# Side chains at the interface of a minibinder with holo-[acyl-carrier-protein] synthase

An arginine on a loop marked one side of the site on holo-[acyl-carrier-protein] synthase. The rest of the site combined helices bearing phenylalanines and further arginines with a stretch of strand. Variants of a 65-residue minibinder were ranked against this surface. All structures and effects on binding described here were computed by prediction, with none measured at the bench.

Target sequence: MIYGIGLDITELKRIASMAGRQKRFAERILTRSELDQYYELSEKRKNEFLAGRFAAKEAFSKAFGTGIGRQLSFQDIEIRKDQNGKPYIICTKLSQAAVHVSITHTKEYAAAQVVIERLSS

Starting binder sequence: SPLDELSFMSPDDLRAARRFKRDTLEPGNPNNIAIAGRFFRKNILPGASEDDALFIALILMNRFQ

A model of the two together, with the target as the first chain:
């Protein structure tokens, strides 16, 4: 049963501007594991990575139903990749659910879509 | 924290933020986040730091898409 669907689109320039203004901006959005990956990237790839993760976590929060806040933080949501490079989400606030994510970007935008399925008990 | 500040916003505060985006912000203006952050700090979250207000503005502007 589909529990929720979320979609987000974010301008790469907006993310770059925030990251340049706030030294801890990436730390507020990314988990420790994601930060380790982030720091290994070129500056261009850093911005794409950060914008993609932001869009994915915003989309997840919309599918979850609360948005980002006290009930669900950026740190509760981690995007990983499987052996084929397919992204998937680990969320500490979610149990008995399947989460599907797709992330894409253009030169100017990052976009993500999330579907949360509640597993039958 | 900025997430705590966001969580304290009432439904009226969220409606005011949505109206502000609609009525004041020009789509595509690179200064929109800074303008929104000043509005939130002045009118909704007076205790928030400038950086926290900007972070909240980013979250809410994407939420109101």
């Amino acid at each position: 049963m589909i529990y929720g669907i979320g979609l987000d689109i974010t301008e790469l320039k907006r993310i770059a501007s925030m990251a340049g203004r706030q030294k801890r901006f990436a730390e507020r959005i990314l988990t420790r594991s994601e930060l380790d990956q982030y720091y290994e990237l070129s500056e261009k790839r850093k911005n794409e990575f950060l914008a993609g993760r932001f869009a994915a976590k915003e989309a997840f929060s919309k599918a979850f139903g609360t948005g980002i806040g006290r009930q669900l933080s950026f740190q509760d949501i981690e995007i990983r990749k499987d052996q084929n490079g397919k992204p998937y989400i680990i969320c500490t606030k979610l149990s008995q659910a399947a989460v599907h994510v797709s992330i894409t970007h253009t030169k100017e935008y990052a976009a993500a879509q999330v579907v949360i399925e509640r597993l039958s008990s | 924290s900025p997430l705590d500040e966001l969580s304290f916003m009432s439904p009226d505060d969220l409606r005011a933020a949505r109206r502000f985006k609609r009525d004041t912000l020009e789509p595509g203006n690179p200064n929109n986040i800074a303008i929104a952050g000043r509005f939130f700090r002045k009118n909704i979250l007076p205790g928030a730091s400038e950086d926290d207000a900007l972070f909240i503005a980013l979250i809410l502007m994407n939420r109101f898409q």

At the start, binder helix 1 lay against the target loop carrying Arg70. Helix 4 set Phe55, Leu58 and Ile59 against the target's phenylalanines, helix 3 supplied Ile33, and the binder's C-terminus reached the strand.

## The target's arginines and aromatic patch

The first design combined F8D in helix 1 with L54E in helix 4, and it far outperformed the start in silico. Binder Phe8 had rested against target Arg70, whereas Asp8 formed a salt bridge with it. Leu54 had touched target Met18 and Arg21, and Glu54 paired with the charge of Arg21. Elsewhere, binder Asp4 gained a backbone hydrogen bond to Arg70, Ile33 and Leu58 reached Met18, and Asn62 lost some contact.

Acidic partners probably suited these arginines better than hydrophobic ones, though neither replacement could be credited alone. Both were carried forward.

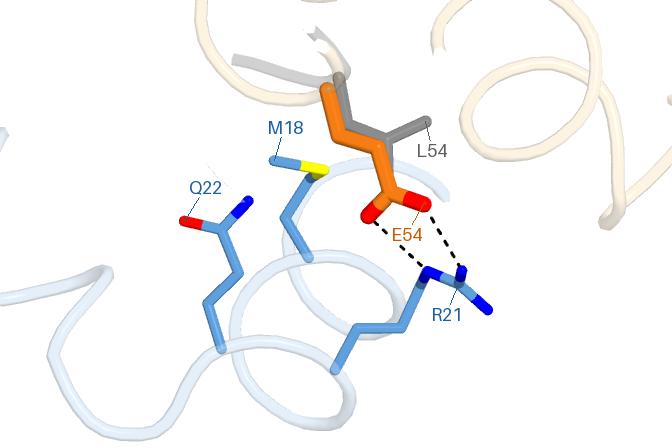
L54E is shown with the old side chain in gray, the new one in orange, and target Met18, Arg21 and Gln22 in blue. These views use one predicted model apiece and draw its polar contacts as dashes; only those that persist from model to model count as bonds in the text.

With D52L and I59S, both in helix 4, computed binding went down sharply. Binder Asp52 had formed a salt bridge with target Arg28, and Ile59 had lain against target Ile68 and Phe74. The variant could not be placed reliably, so its contacts were unknown. Loss of the charge pair, the nonpolar packing or both may have been responsible, and neither replacement was kept.

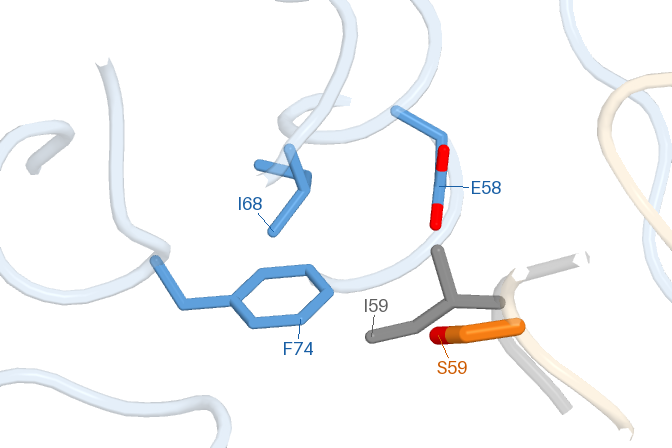
I59S is shown with target Glu58, Ile68 and Phe74, the variant laid onto the earlier design's pose.

L58E, in helix 4, was predicted to impair binding and was dropped. Binder Leu58 had nestled among target Arg14, Met18, Phe25 and Phe54. Glutamate formed a salt bridge with Arg14 and still touched Met18, but left both rings, while binder Ile33 shifted from Arg14 toward target Ser17 and Arg21. A charge pair apparently could not repay the lost hydrophobic packing.

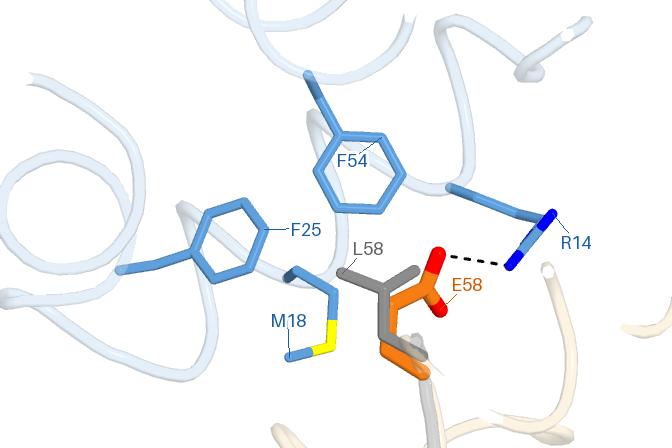
L58E is shown with target Arg14, Met18, Phe25 and Phe54.

Pairing L6D in helix 1 with I33F in helix 3 gave a design expected to be a much weaker binder. Binder Leu6 had only grazed target Ile68, while Ile33 had leaned on target Arg14 and Met18. No dependable arrangement of the complex emerged, and the effect of added charge could not be separated from that of added bulk. Both were discarded.

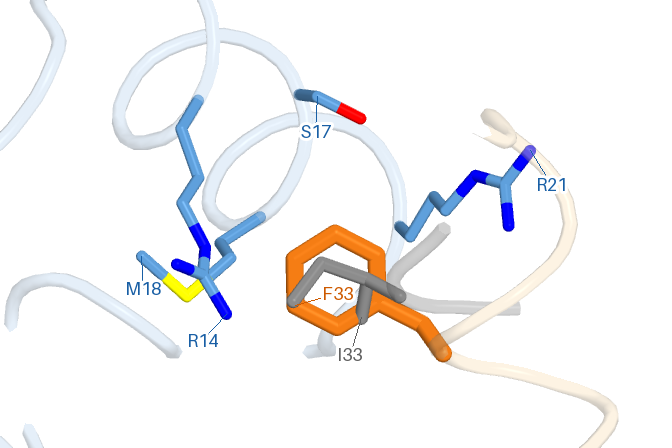
I33F is shown with target Arg14, Ser17, Met18 and Arg21.

S10T left computed binding essentially unchanged and was not retained. Neither serine nor threonine at this binder loop position kept a consistent contact with the target, so the extra methyl group probably had little to act on.

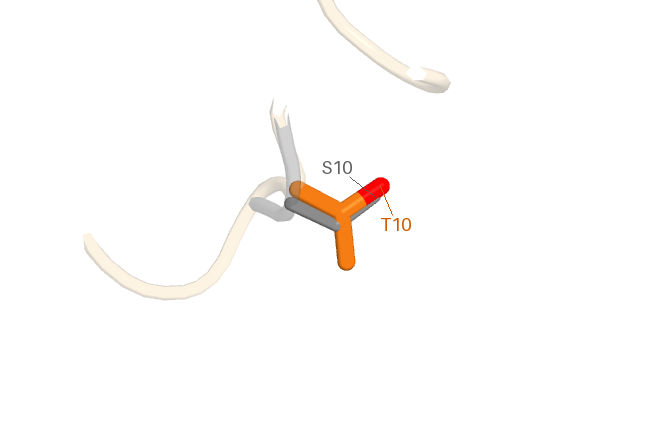
S10T is shown with no target residue close enough to be drawn.

The modelled interface deteriorated with S7G in helix 1, so serine stayed. Binder Ser7 had sat against target Arg70 and hydrogen-bonded to its backbone, whereas glycine scarcely reached it. The salt bridge from binder Glu50 to target Arg21 also disappeared. The missing hydroxyl was a likely cause, perhaps along with glycine's tendency to loosen helices.

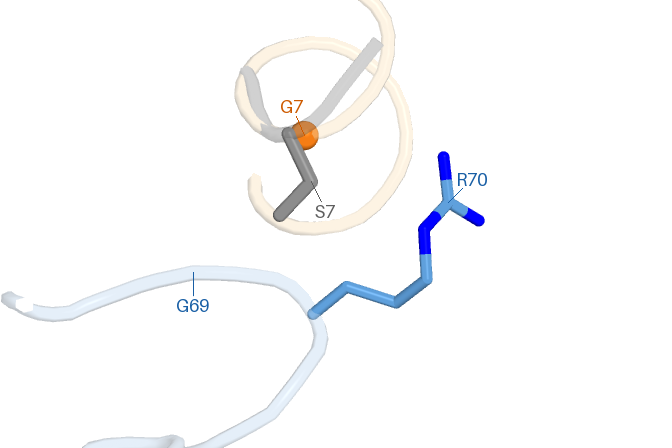
S7G is shown with target Gly69 and Arg70.

## The binder's C-terminus and the target strand

Q65Y, at the binder's tail, underperformed the best design so far in silico and was set aside. Gln65 had hydrogen-bonded to the backbone of target Ile9. Tyrosine bonded instead to the backbone of target Leu7 and to target Lys62, against which it also rested. The flexible amide may have fitted the strand better than a rigid ring, although the contacts alone did not explain the decline.

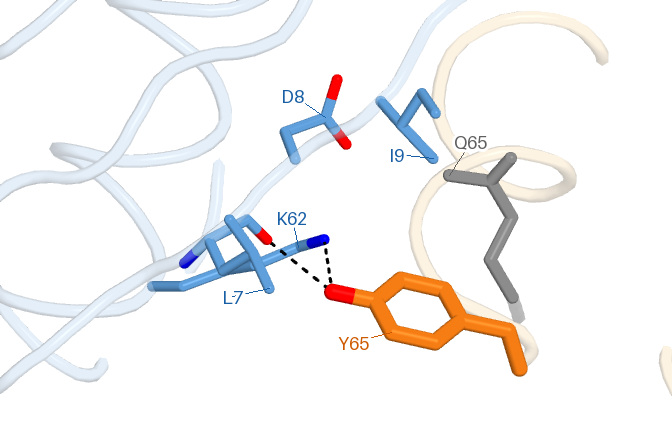
Q65Y is shown with target Leu7, Asp8, Ile9 and Lys62.

N62S, in helix 4, was predicted to improve binding and became part of the best design so far. Binder Asn62 had hydrogen-bonded to target Asp8 and Thr10 and touched target Phe54. Serine gave up Thr10 but kept the others, adding packing and a hydrogen bond with target Glu58 and a backbone hydrogen bond with target Lys62. Binder Gln65 also gained hydrogen bonds to target Asp8 and Lys62. The shorter side chain plausibly let this end settle into the polar cluster.

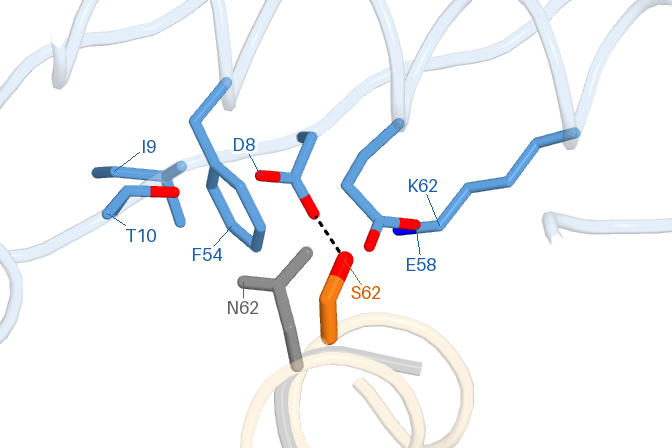
N62S is shown with target Asp8, Ile9, Thr10, Phe54, Glu58 and Lys62.

## The rim of the interface

A34E, in helix 3, made no appreciable difference in silico and was not adopted. Alanine and glutamate alike only brushed target Arg21, and the new acid formed no salt bridge with it.

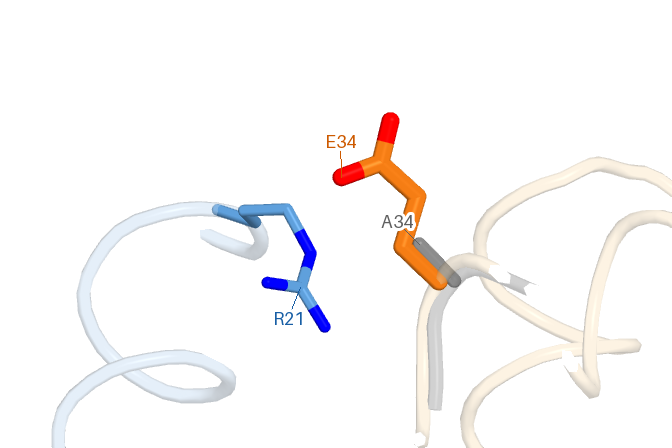
A34E is shown with target Arg21.

Computed binding held about level with L3Y in helix 1. Binder Leu3 had covered target Ile68, Gly69 and Ser73. Tyrosine extended that reach to target Phe74, and binder Glu54 gained packing against target Arg21. Leucine seemed to supply enough surface already, and it remained.

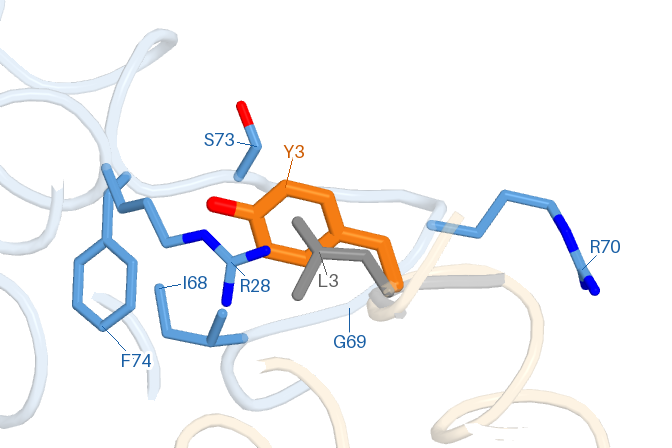
L3Y is shown with target Arg28, Ile68, Gly69, Arg70, Ser73 and Phe74.

The design with M61Y in helix 4 was expected to bind about as well as the best design so far, which stood. Binder Met61 had skimmed target Arg14, and tyrosine found no lasting partner. Hydrogen bonds from binder Ser62 to target Glu58 and from binder Gln65 to target Asp8 and Lys62 vanished, suggesting that those bonds were not the whole explanation for the effect of N62S.

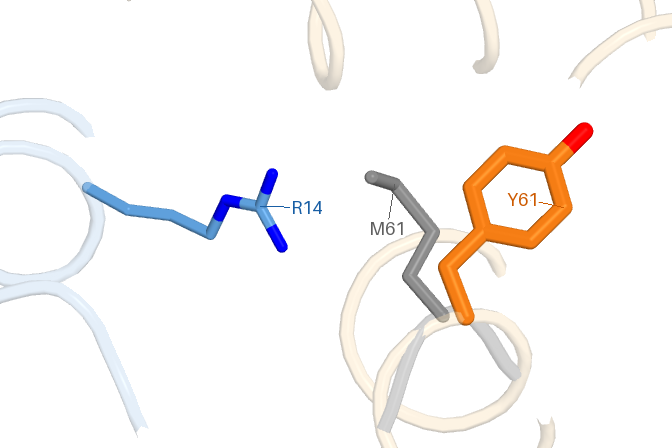
M61Y is shown with target Arg14.

L6T, in helix 1, was predicted to impair binding severely and was rejected. Binder Leu6 had made only glancing contact with target Ile68, yet the threonine variant had no trustworthy placement. Direct contacts did not explain this. Leucine may have supported the binder's own fold, which would also fit the result for the design containing L6D.

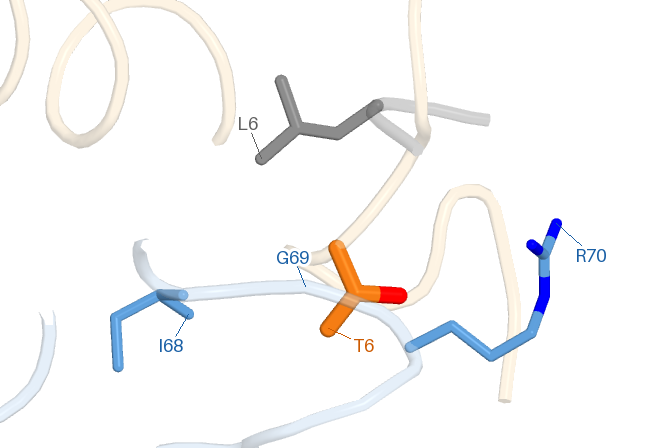
L6T is shown with target Ile68, Gly69 and Arg70, the variant laid onto the earlier design's pose.

## Binder helix 3 and the surface around target Met18

The modelled interface was about as good with I33V as without it. Valine preserved isoleucine's packing against target Arg14 and Met18, so a slightly smaller hydrophobic group appeared sufficient. Isoleucine was retained.

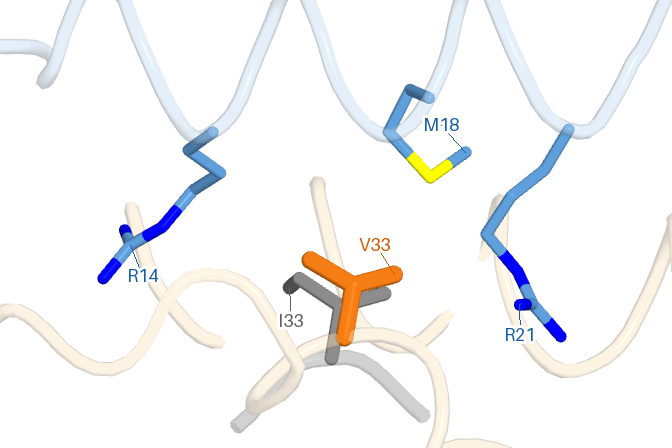
I33V is shown with target Arg14, Met18 and Arg21.

I33N, at the same binder position, sent computed binding far down and was not kept. Asparagine still touched target Arg14 and Met18 and added a hydrogen bond to the Arg14 backbone. Binder Gly28 gained a backbone hydrogen bond to target Glu11, while Ser62 lost its bond to target Glu58. Since valine had been tolerated, polarity was the likelier problem: an amide must shed water to occupy a nonpolar contact.

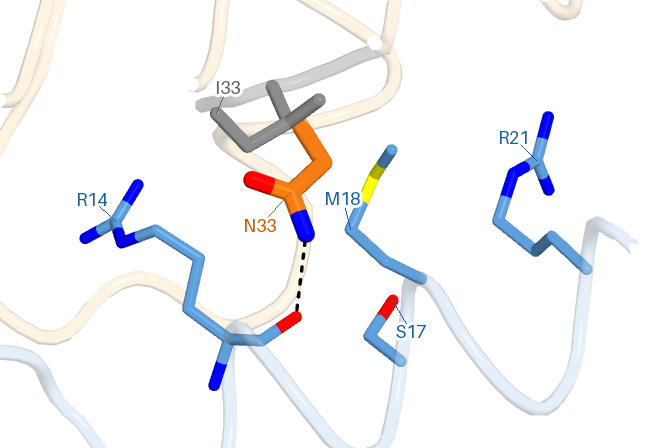
I33N is shown with target Arg14, Ser17, Met18 and Arg21.

E54D, in helix 4, roughly matched the best design so far in silico, and glutamate stayed. Both acids lay against target Met18 and formed a salt bridge with target Arg21, suggesting that charge mattered more here than length.

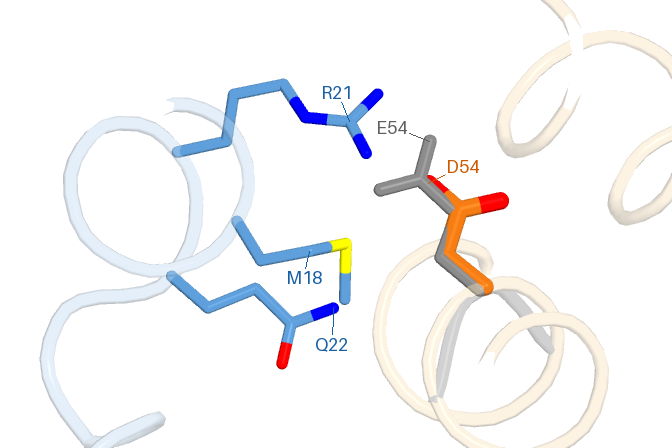
E54D is shown with target Met18, Arg21 and Gln22.

With A36Y in helix 3, the design was expected to be a stronger binder, and the replacement was carried forward. Neither alanine nor tyrosine engaged the target consistently, so the contacts at this position offered no explanation. The ring might have steadied the binder's own helices.

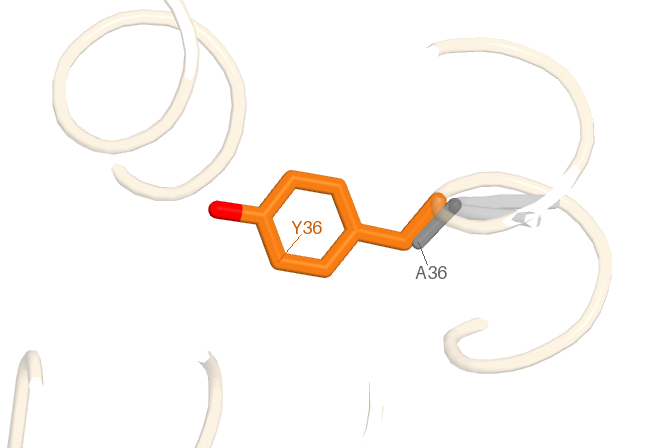
A36Y is shown with no target residue close enough to be drawn.

A34E, now alongside binder Tyr36, again left computed binding about where it was. Alanine had made marginal contact with target Arg21, while glutamate held no persistent contact at all. It was not adopted.

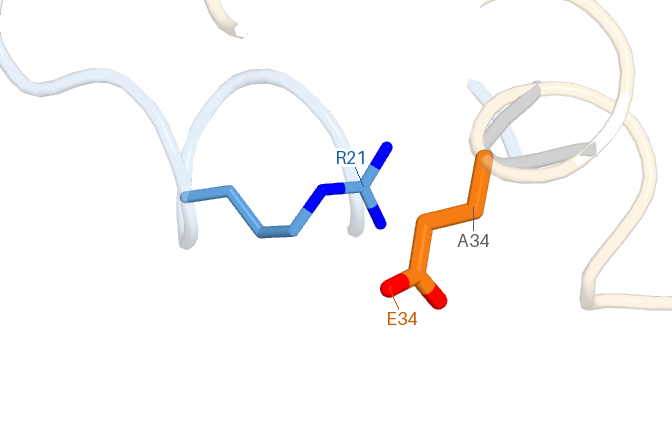
A34E is shown with target Arg21.

## The whole interface

The best design overall carried F8D, A36Y, L54E and N62S. It far outperformed the start in silico, and its interface was predicted with confidence.

Final binder sequence: SPLDELSDMSPDDLRAARRFKRDTLEPGNPNNIAIYGRFFRKNILPGASEDDAEFIALILMSRFQ

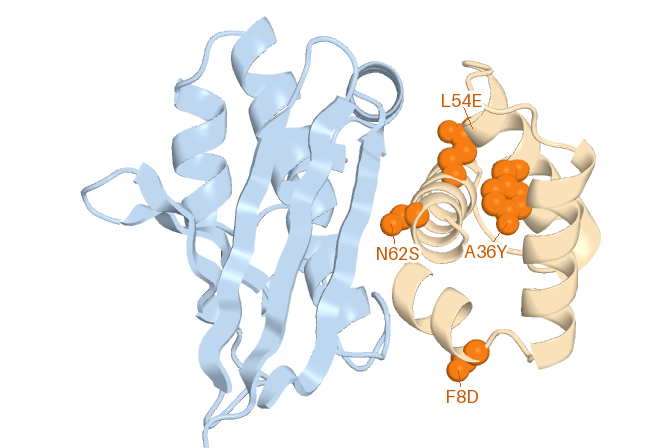
The final complex is shown with the target in pale blue, the binder in pale orange, and side chains that differ from the start as orange spheres.

The predictions favored a hydrophobic center, with binder Phe55, Leu58 and Ile59 covering target Phe25, Phe54 and Phe74, and isoleucine or valine at binder position 33 against target Arg14 and Met18. Around it, they favored acids facing the target's other arginines: binder Asp4 and Asp8 at Arg70, Glu50 and either acid at position 54 at Arg21, and Asp52 at Arg28. Several of these roles were inferred from contacts or paired replacements only. Serine suited binder positions 7 and 62, and glutamine at 65 suited the target strand. Leucine at 6 and tyrosine at 36 were also preferred, despite little or no target contact.

The predictions argued against a charge at binder position 58, a polar side chain at 6 or 33, glycine at 7, tyrosine at 65, and removing Asp52 and Ile59 together. A new salt bridge or hydrogen bond did not help computed binding where it cost the center of the interface a hydrophobic side chain.